# Strand and helix contacts of a minibinder for a Mop domain

An arginine projecting from a β-strand is the only positively charged side chain in the site studied here, on a Mop domain-containing protein from Bacteroidota. Its partner was a 77-residue minibinder. All structures and binding outcomes came from prediction, not from experiment.

Target sequence: MNILNGKIVEIKQSGALLLVKIENNNTLFTSIIIEDSEQNKQLEIGKNVRFSFKETEVIISKTSELKISLQNQIHCKVTAIAIGELLAEIILNFNQQLITSLITANACNQLGLQVNDDVVALIKTNEINIRTND

Starting binder: GASPFKYQFASDKEEVKALLYRVIQKKGDDDLREYFQNNMKEIMSSKAFSDFKKKYLSLKTEDEKEKFAEDFLKKLQ

Folding the sequences together gives this model.
């Protein structure tokens, strides 16, 4: 599980859906949550929160400025690669913070991923979970 | 046992940092993960980390390295 800290800077609601924007070191992350009433009461603009996303949900692109529906596009540098028979674990540096992507070994090889590559981490809005620090 | 992974790192410092992060992830300790992320620069520049890195790099097996990393992380609290 990737876990980062941020501050809520925007909340929009439509029925049971919340769209939340979280600022982490001058980078905006967007999360869409299907929440009950208790979770809504805990989220407010200006609140410091933890947000998380699974390693398996981090997509890597070597192309920047993609025109795709993935709203979270995070510029990173590859700092470590652990490649096994079926899977590759990619450690990415983003503003002096680490995030991990877990992809197939074949995808790692097809992309020609190497340490020190500049890449974009792609994360769907529905894969980001938010928790209050309380 | 032998690791099923082949590793690539930018430097010895990055190797040790990546292994510490992997051990933290395996433990599932969210508070330790947050502490490590928020204090990474200070940890990496400390004498304790320098001493840890020197001994870590002398270890022969991944199991020894992981056990030694677990001990270091306990000291960070």
């Amino acid at each position: 599980m990737n876990i980062l800290n941020g501050k809520i800077v925007e909340i929009k609601q439509s029925g049971a859906l919340l769209l939340v924007k979280i600022e982490n070191n001058n980078t905006l992350f967007t999360s869409i949550i299907i929440e009950d009433s208790e979770q809504n009461k805990q989220l407010e603009i200006g609140k410091n929160v933890r947000f998380s996303f699974k390693e398996t949900e981090v997509i890597i692109s070597k192309t920047s400025e993609l025109k795709i529906s993935l709203q979270n596009q995070i510029h990173c540098k590859v700092t470590a690669i652990a490649i096994g028979e079926l899977l590759a674990e990619i450690i990415l540096n983003f503003n002096q913070q680490l995030i991990t992507s877990l992809i197939t070994a074949n995808a790692c090889n097809q992309l020609g991923l190497q340490v020190n590559d500049d890449v974009v981490a792609l994360i769907k809005t529905n894969e980001i979970n938010i928790r209050t620090n309380d | 046992g032998a690791s099923p992974f082949k590793y690539q790192f930018a430097s010895d410092k990055e190797e040790v940092k990546a292994l510490l992060y992997r051990v933290i992830q395996k433990k599932g300790d969210d508070d330790l993960r947050e502490y490590f992320q928020n204090n990474m620069k200070e940890i990496m520049s400390s004498k304790a980390f320098s001493d840890f890195k020197k001994k870590y790099l002398s270890l022969k097996t991944e199991d020894e390295k992981e056990k030694f990393a677990e001990d270091f992380l306990k000291k960070l609290q």

Each mutant carried one substitution in the binder and was compared with the parent, the best design up to that point. The starting design had no reliable predicted position on the target.

## 1. D30W

D30, in the binder's second helix, had no assignable contacts. Replacing it with tryptophan was predicted to be harmful. The mutant also lacked a credible pose, leaving no contacts to explain the decline, and aspartate stayed.

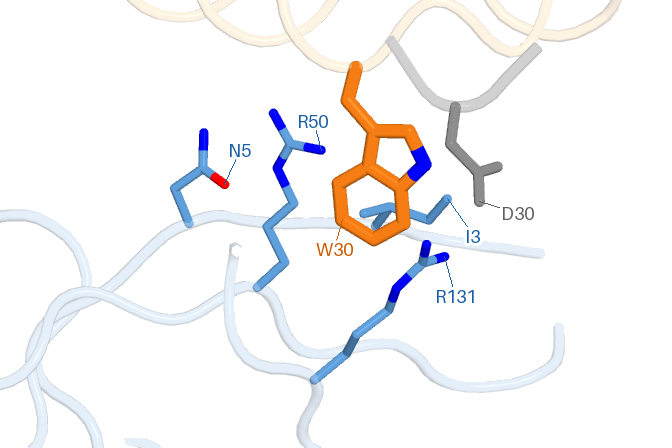
D30W near target I3, N5, R50 and R131, with the old side chain gray, the new one orange and target residues blue. In every panel, a dashed line is a polar contact in that particular model; the text follows the consensus of the predictions, so the two can differ.

## 2. E14Q

Glutamine removed the charge of E14, a first-helix residue with no known partner. The calculation disfavored the change. Placement remained uncertain, so no structural reason could be given, and glutamate was kept.

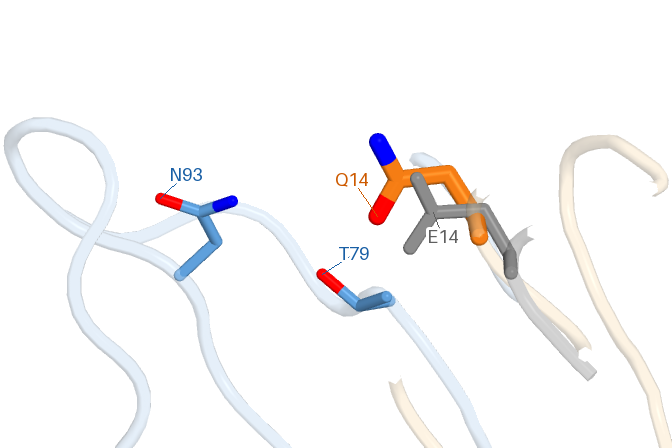
E14Q with target T79 and N93.

## 3. Q8Y

Q8, on the binder's first strand and likewise without defined contacts, became tyrosine. This was strongly favored by the calculation, and the mutant became the parent. A credible pose emerged, with Y8 packing against target I81 and hydrogen-bonding to it backbone to backbone. Since that bond does not require tyrosine, the side chain probably helped by steadying the paired strands.

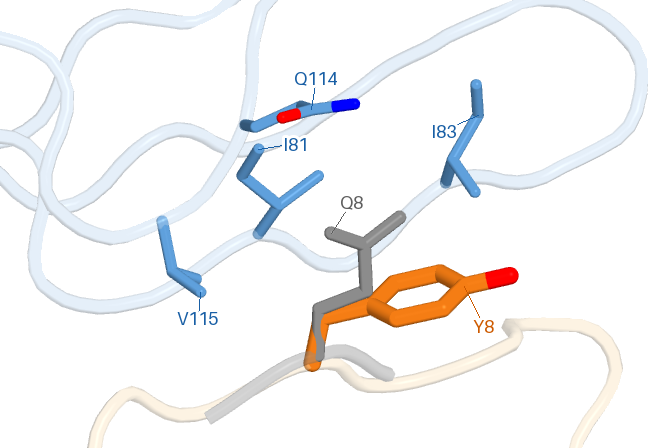
Q8Y with target I81, I83, Q114 and V115.

## 4. P4S

Serine replaced P4, a binder loop residue that grazed target I83 and G84. The substitution was predicted to be harmful and was dropped. Serine made the same faint contact, but binder E14 left target T79. Proline's rigidity may have helped position the adjoining strand.

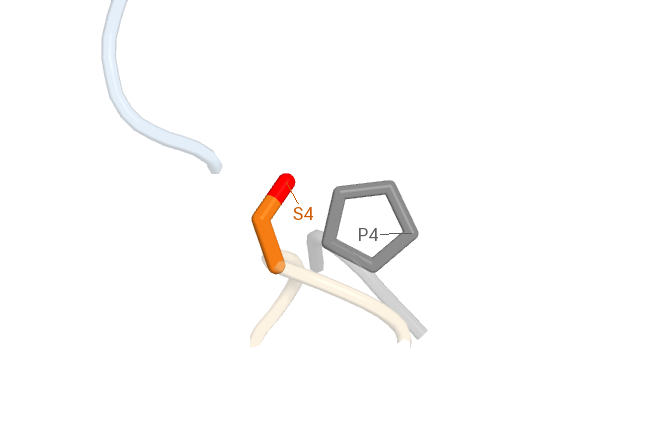
P4S, with no target residue close enough to draw.

## 5. E34Y

E34, in the second helix, formed a salt bridge with target R50 and both packed against and hydrogen-bonded to N5. Tyrosine here was disfavored, so the parent stood. It lay against N5 and R50 and hydrogen-bonded to N5 and N133. Binder A10 gained packing on T79, while binder Y21 lost its hydrogen bond to the L98 backbone. The new contacts apparently could not repay the losses, notably the charge pair.

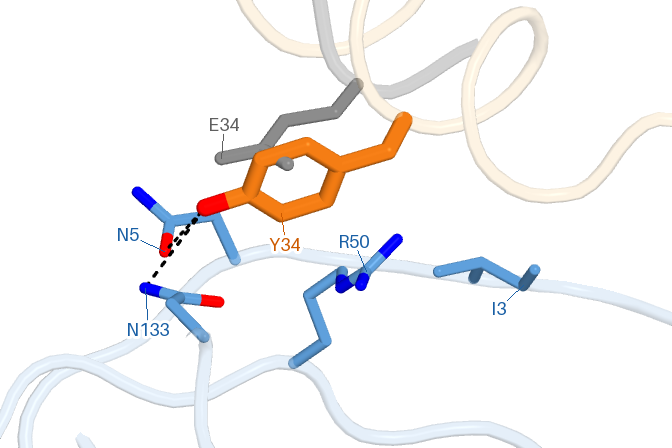
E34Y with target I3, N5, R50 and N133.

## 6. F9L

F9, on the binder's strand, rested on target A80. Leucine in its place was predicted to be very harmful and was discarded. No dependable pose remained. A broad ring may cover the small alanine, or support the binder's fold, better than a branched chain.

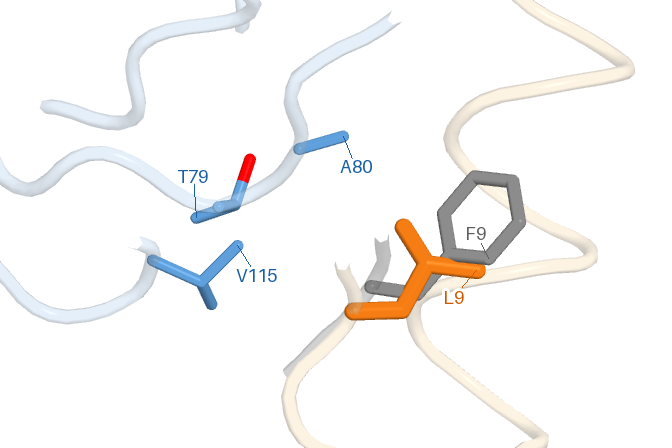
F9L with target T79, A80 and V115.

## 7. Q25E

Q25, in the first helix, lightly brushed target M1, E55 and T100. The calculation strongly disfavored glutamate, which was not retained. The binder lost its defined placement, plausibly because the new carboxylate repelled E55.

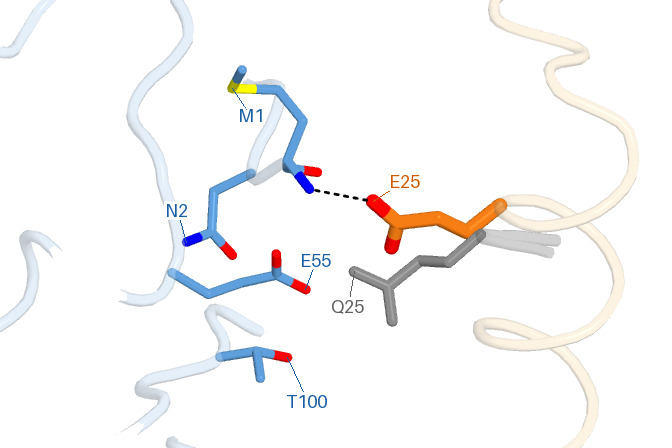
Q25E with target M1, N2, E55 and T100.

## 8. D31L

Leucine replaced D31, a second-helix residue salt-bridged to target R50. The predicted harm was large, and the parent was unchanged. The mutant had no convincing pose, suggesting that this charge pair helped anchor the helix.

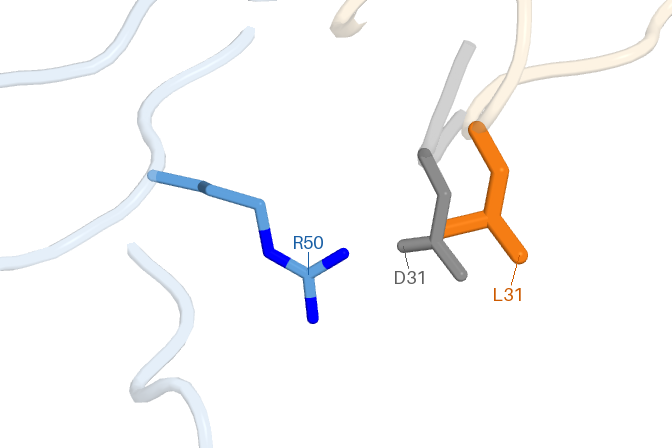
D31L with target R50.

## 9. Y8F

Phenylalanine removed only the hydroxyl of Y8, which packed on target I81 and paired with its backbone. The mutant was heavily disfavored and set aside. Its position on the target became uncertain. A ring alone evidently did not suffice, although the parent's contacts did not explain why the hydroxyl mattered.

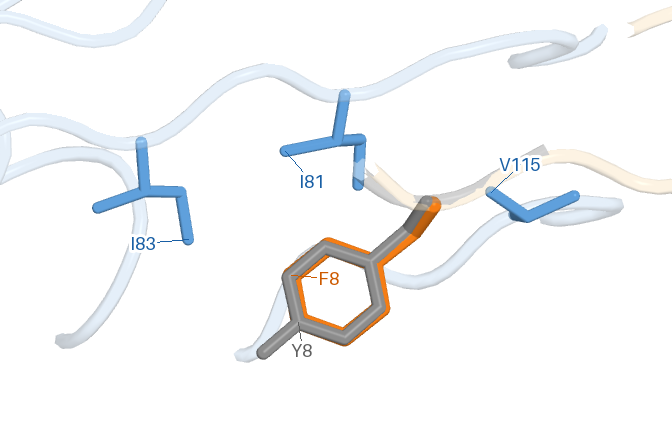
Y8F with target I81, I83 and V115.

## 10. E34D

Aspartate shortened E34, the binder residue contacting target N5 and R50, by one methylene. This was predicted to be helpful and was carried forward. D34 kept the salt bridge but gave up N5. Binder D30 now packed on R50, and binder R33 came near it despite their like charges. The shorter acid probably let the helix settle closer while preserving the charge that tyrosine had removed.

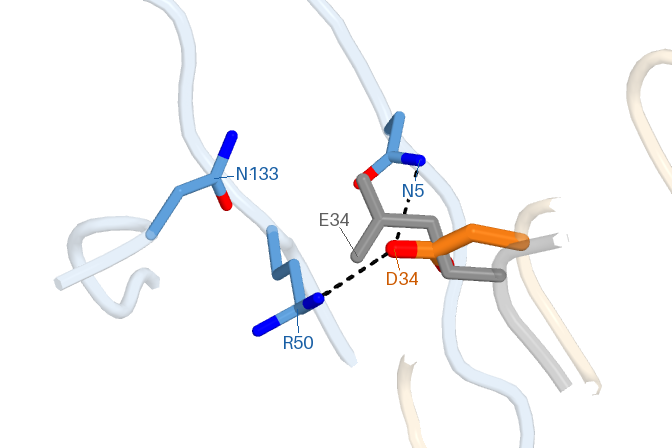
E34D with target N5, R50 and N133.

## 11. P4A

P4, still at the fringe of target I83 and G84, was changed to alanine. The calculation came out strongly against it, and proline stayed. Alanine grazed the same residues, but binder Y8 lost its packing on I81 and I83. As with serine, contacts failed elsewhere, consistent with a conformational role for proline.

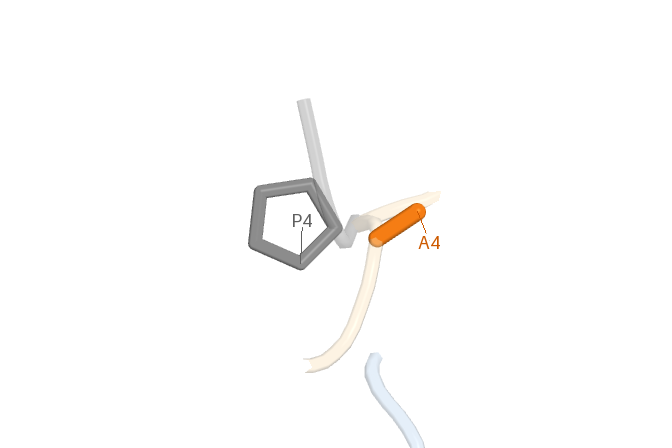
P4A, with no target residue within drawing range.

## 12. Q25K

In the current parent, Q25 hydrogen-bonded to the backbone of target M1. Lysine was favored at this position, giving a new parent. K25 formed a salt bridge with E55 and a hydrogen bond to T100. Binder D34 gained packing on N5, while binder Q37 lost packing on Q97. Taken with the glutamate mutant, this pointed to charge complementarity with E55.

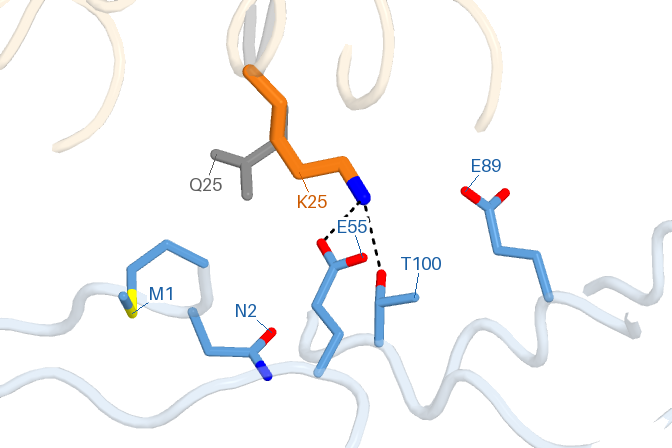
Q25K with target M1, N2, E55, E89 and T100.

## 13. Y8M

Methionine replaced Y8, which now packed on both I81 and I83 of the target while pairing with the I81 backbone. The change was predicted to be severely harmful and was rejected. M8 kept the I81 contacts but not I83. Binder A10 lost its backbone bond to T79, E14 its packing on T79, and K17 its packing on L98. A flexible chain seemingly held the strand less well than the complete tyrosine.

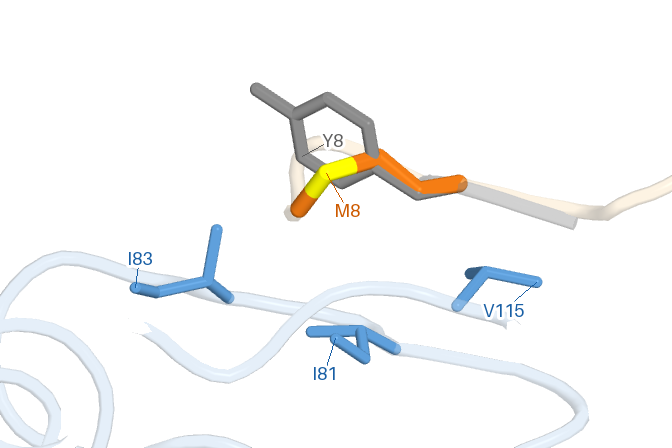
Y8M with target I81, I83 and V115.

## 14. Y21I

Y21, in the first helix, packed on target I91 and L98 and hydrogen-bonded to T100. Isoleucine was sharply disfavored, so tyrosine remained. I21 touched only L98, and binder K25, D30 and D34 lost contacts with T100, R50 and N5, respectively. Tyrosine's reach and hydroxyl probably helped seat both helices.

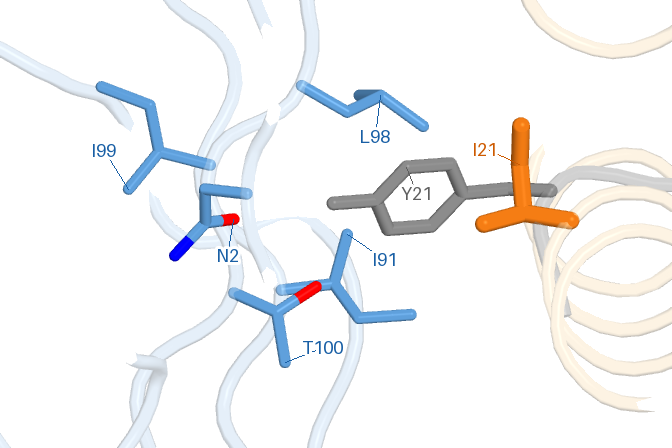
Y21I with target N2, I91, L98, I99 and T100.

## 15. K6G

K6, on the binder's strand, hydrogen-bonded backbone to backbone with target I83. Glycine here was predicted to do great harm and was not adopted. That bond survived, but binder F5 lost its packing on A82, and A10 its backbone bond to T79. Glycine's flexibility likely loosened the strand.

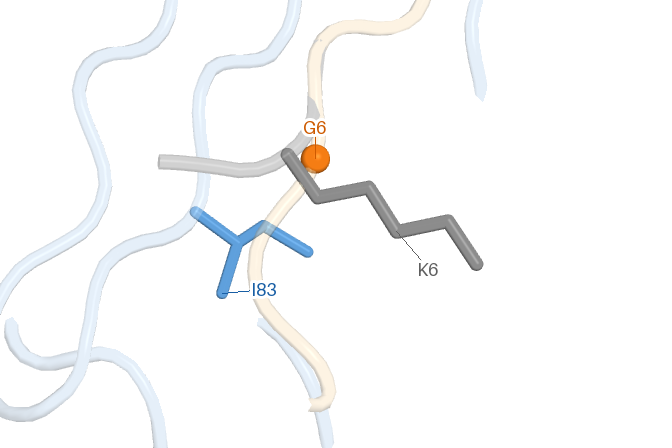
K6G with target I83.

## 16. K25Y

Tyrosine replaced K25, the binder's link to target E55 and T100. The calculation disfavored it by a wide margin, and lysine was kept. Y25 instead packed on M1, N2 and I3 and hydrogen-bonded to the I3 backbone. Binder Q37 switched its hydrogen bond from the L98 backbone to that of I3, and Y21 lost I91 and T100. Packing at the target's N-terminus seemed a poor exchange for the salt bridge and Y21's seating.

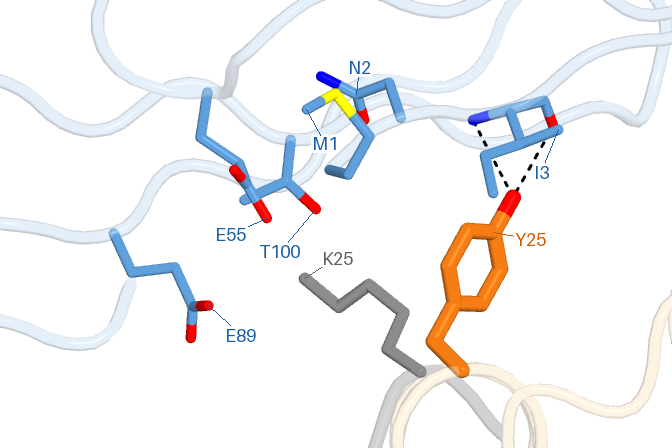
K25Y with target M1, N2, I3, E55, E89 and T100.

## What the predictions favored

The best design combined Q8Y, E34D and Q25K. It had a confidently modelled interface and was predicted to be far better than the start.

Final binder: GASPFKYYFASDKEEVKALLYRVIKKKGDDDLRDYFQNNMKEIMSSKAFSDFKKKYLSLKTEDEKEKFAEDFLKKLQ

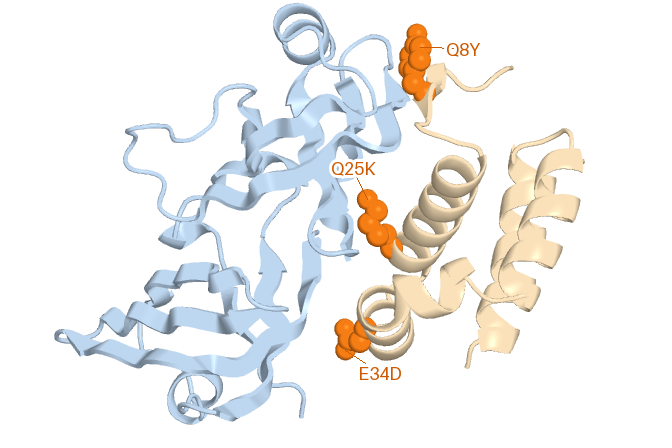
The final complex, with the target pale blue, the binder pale orange and side chains that differ from the start as orange spheres.

The predictions favored a binder strand pairing through K6, Y8 and A10 with the target backbone at I83, I81 and T79. They preferred tyrosine at binder position 8, against I81 and I83, phenylalanine at 9, over A80, and proline at 4, ahead of the strand. On the first helix, they favored tyrosine at 21, spanning target I91, L98 and T100, and lysine at 25, opposite E55. Binder R22 also paired with target E89, though it was never varied. On the second helix, they favored aspartates at 31 and 34, facing target R50.

The calculation argued against loosening the strand or its preceding loop, replacing the aromatics at 8, 9 and 21 with aliphatic side chains, removing the hydroxyl of Y8, placing an acid opposite E55, and trading salt bridges for bulkier neutral residues.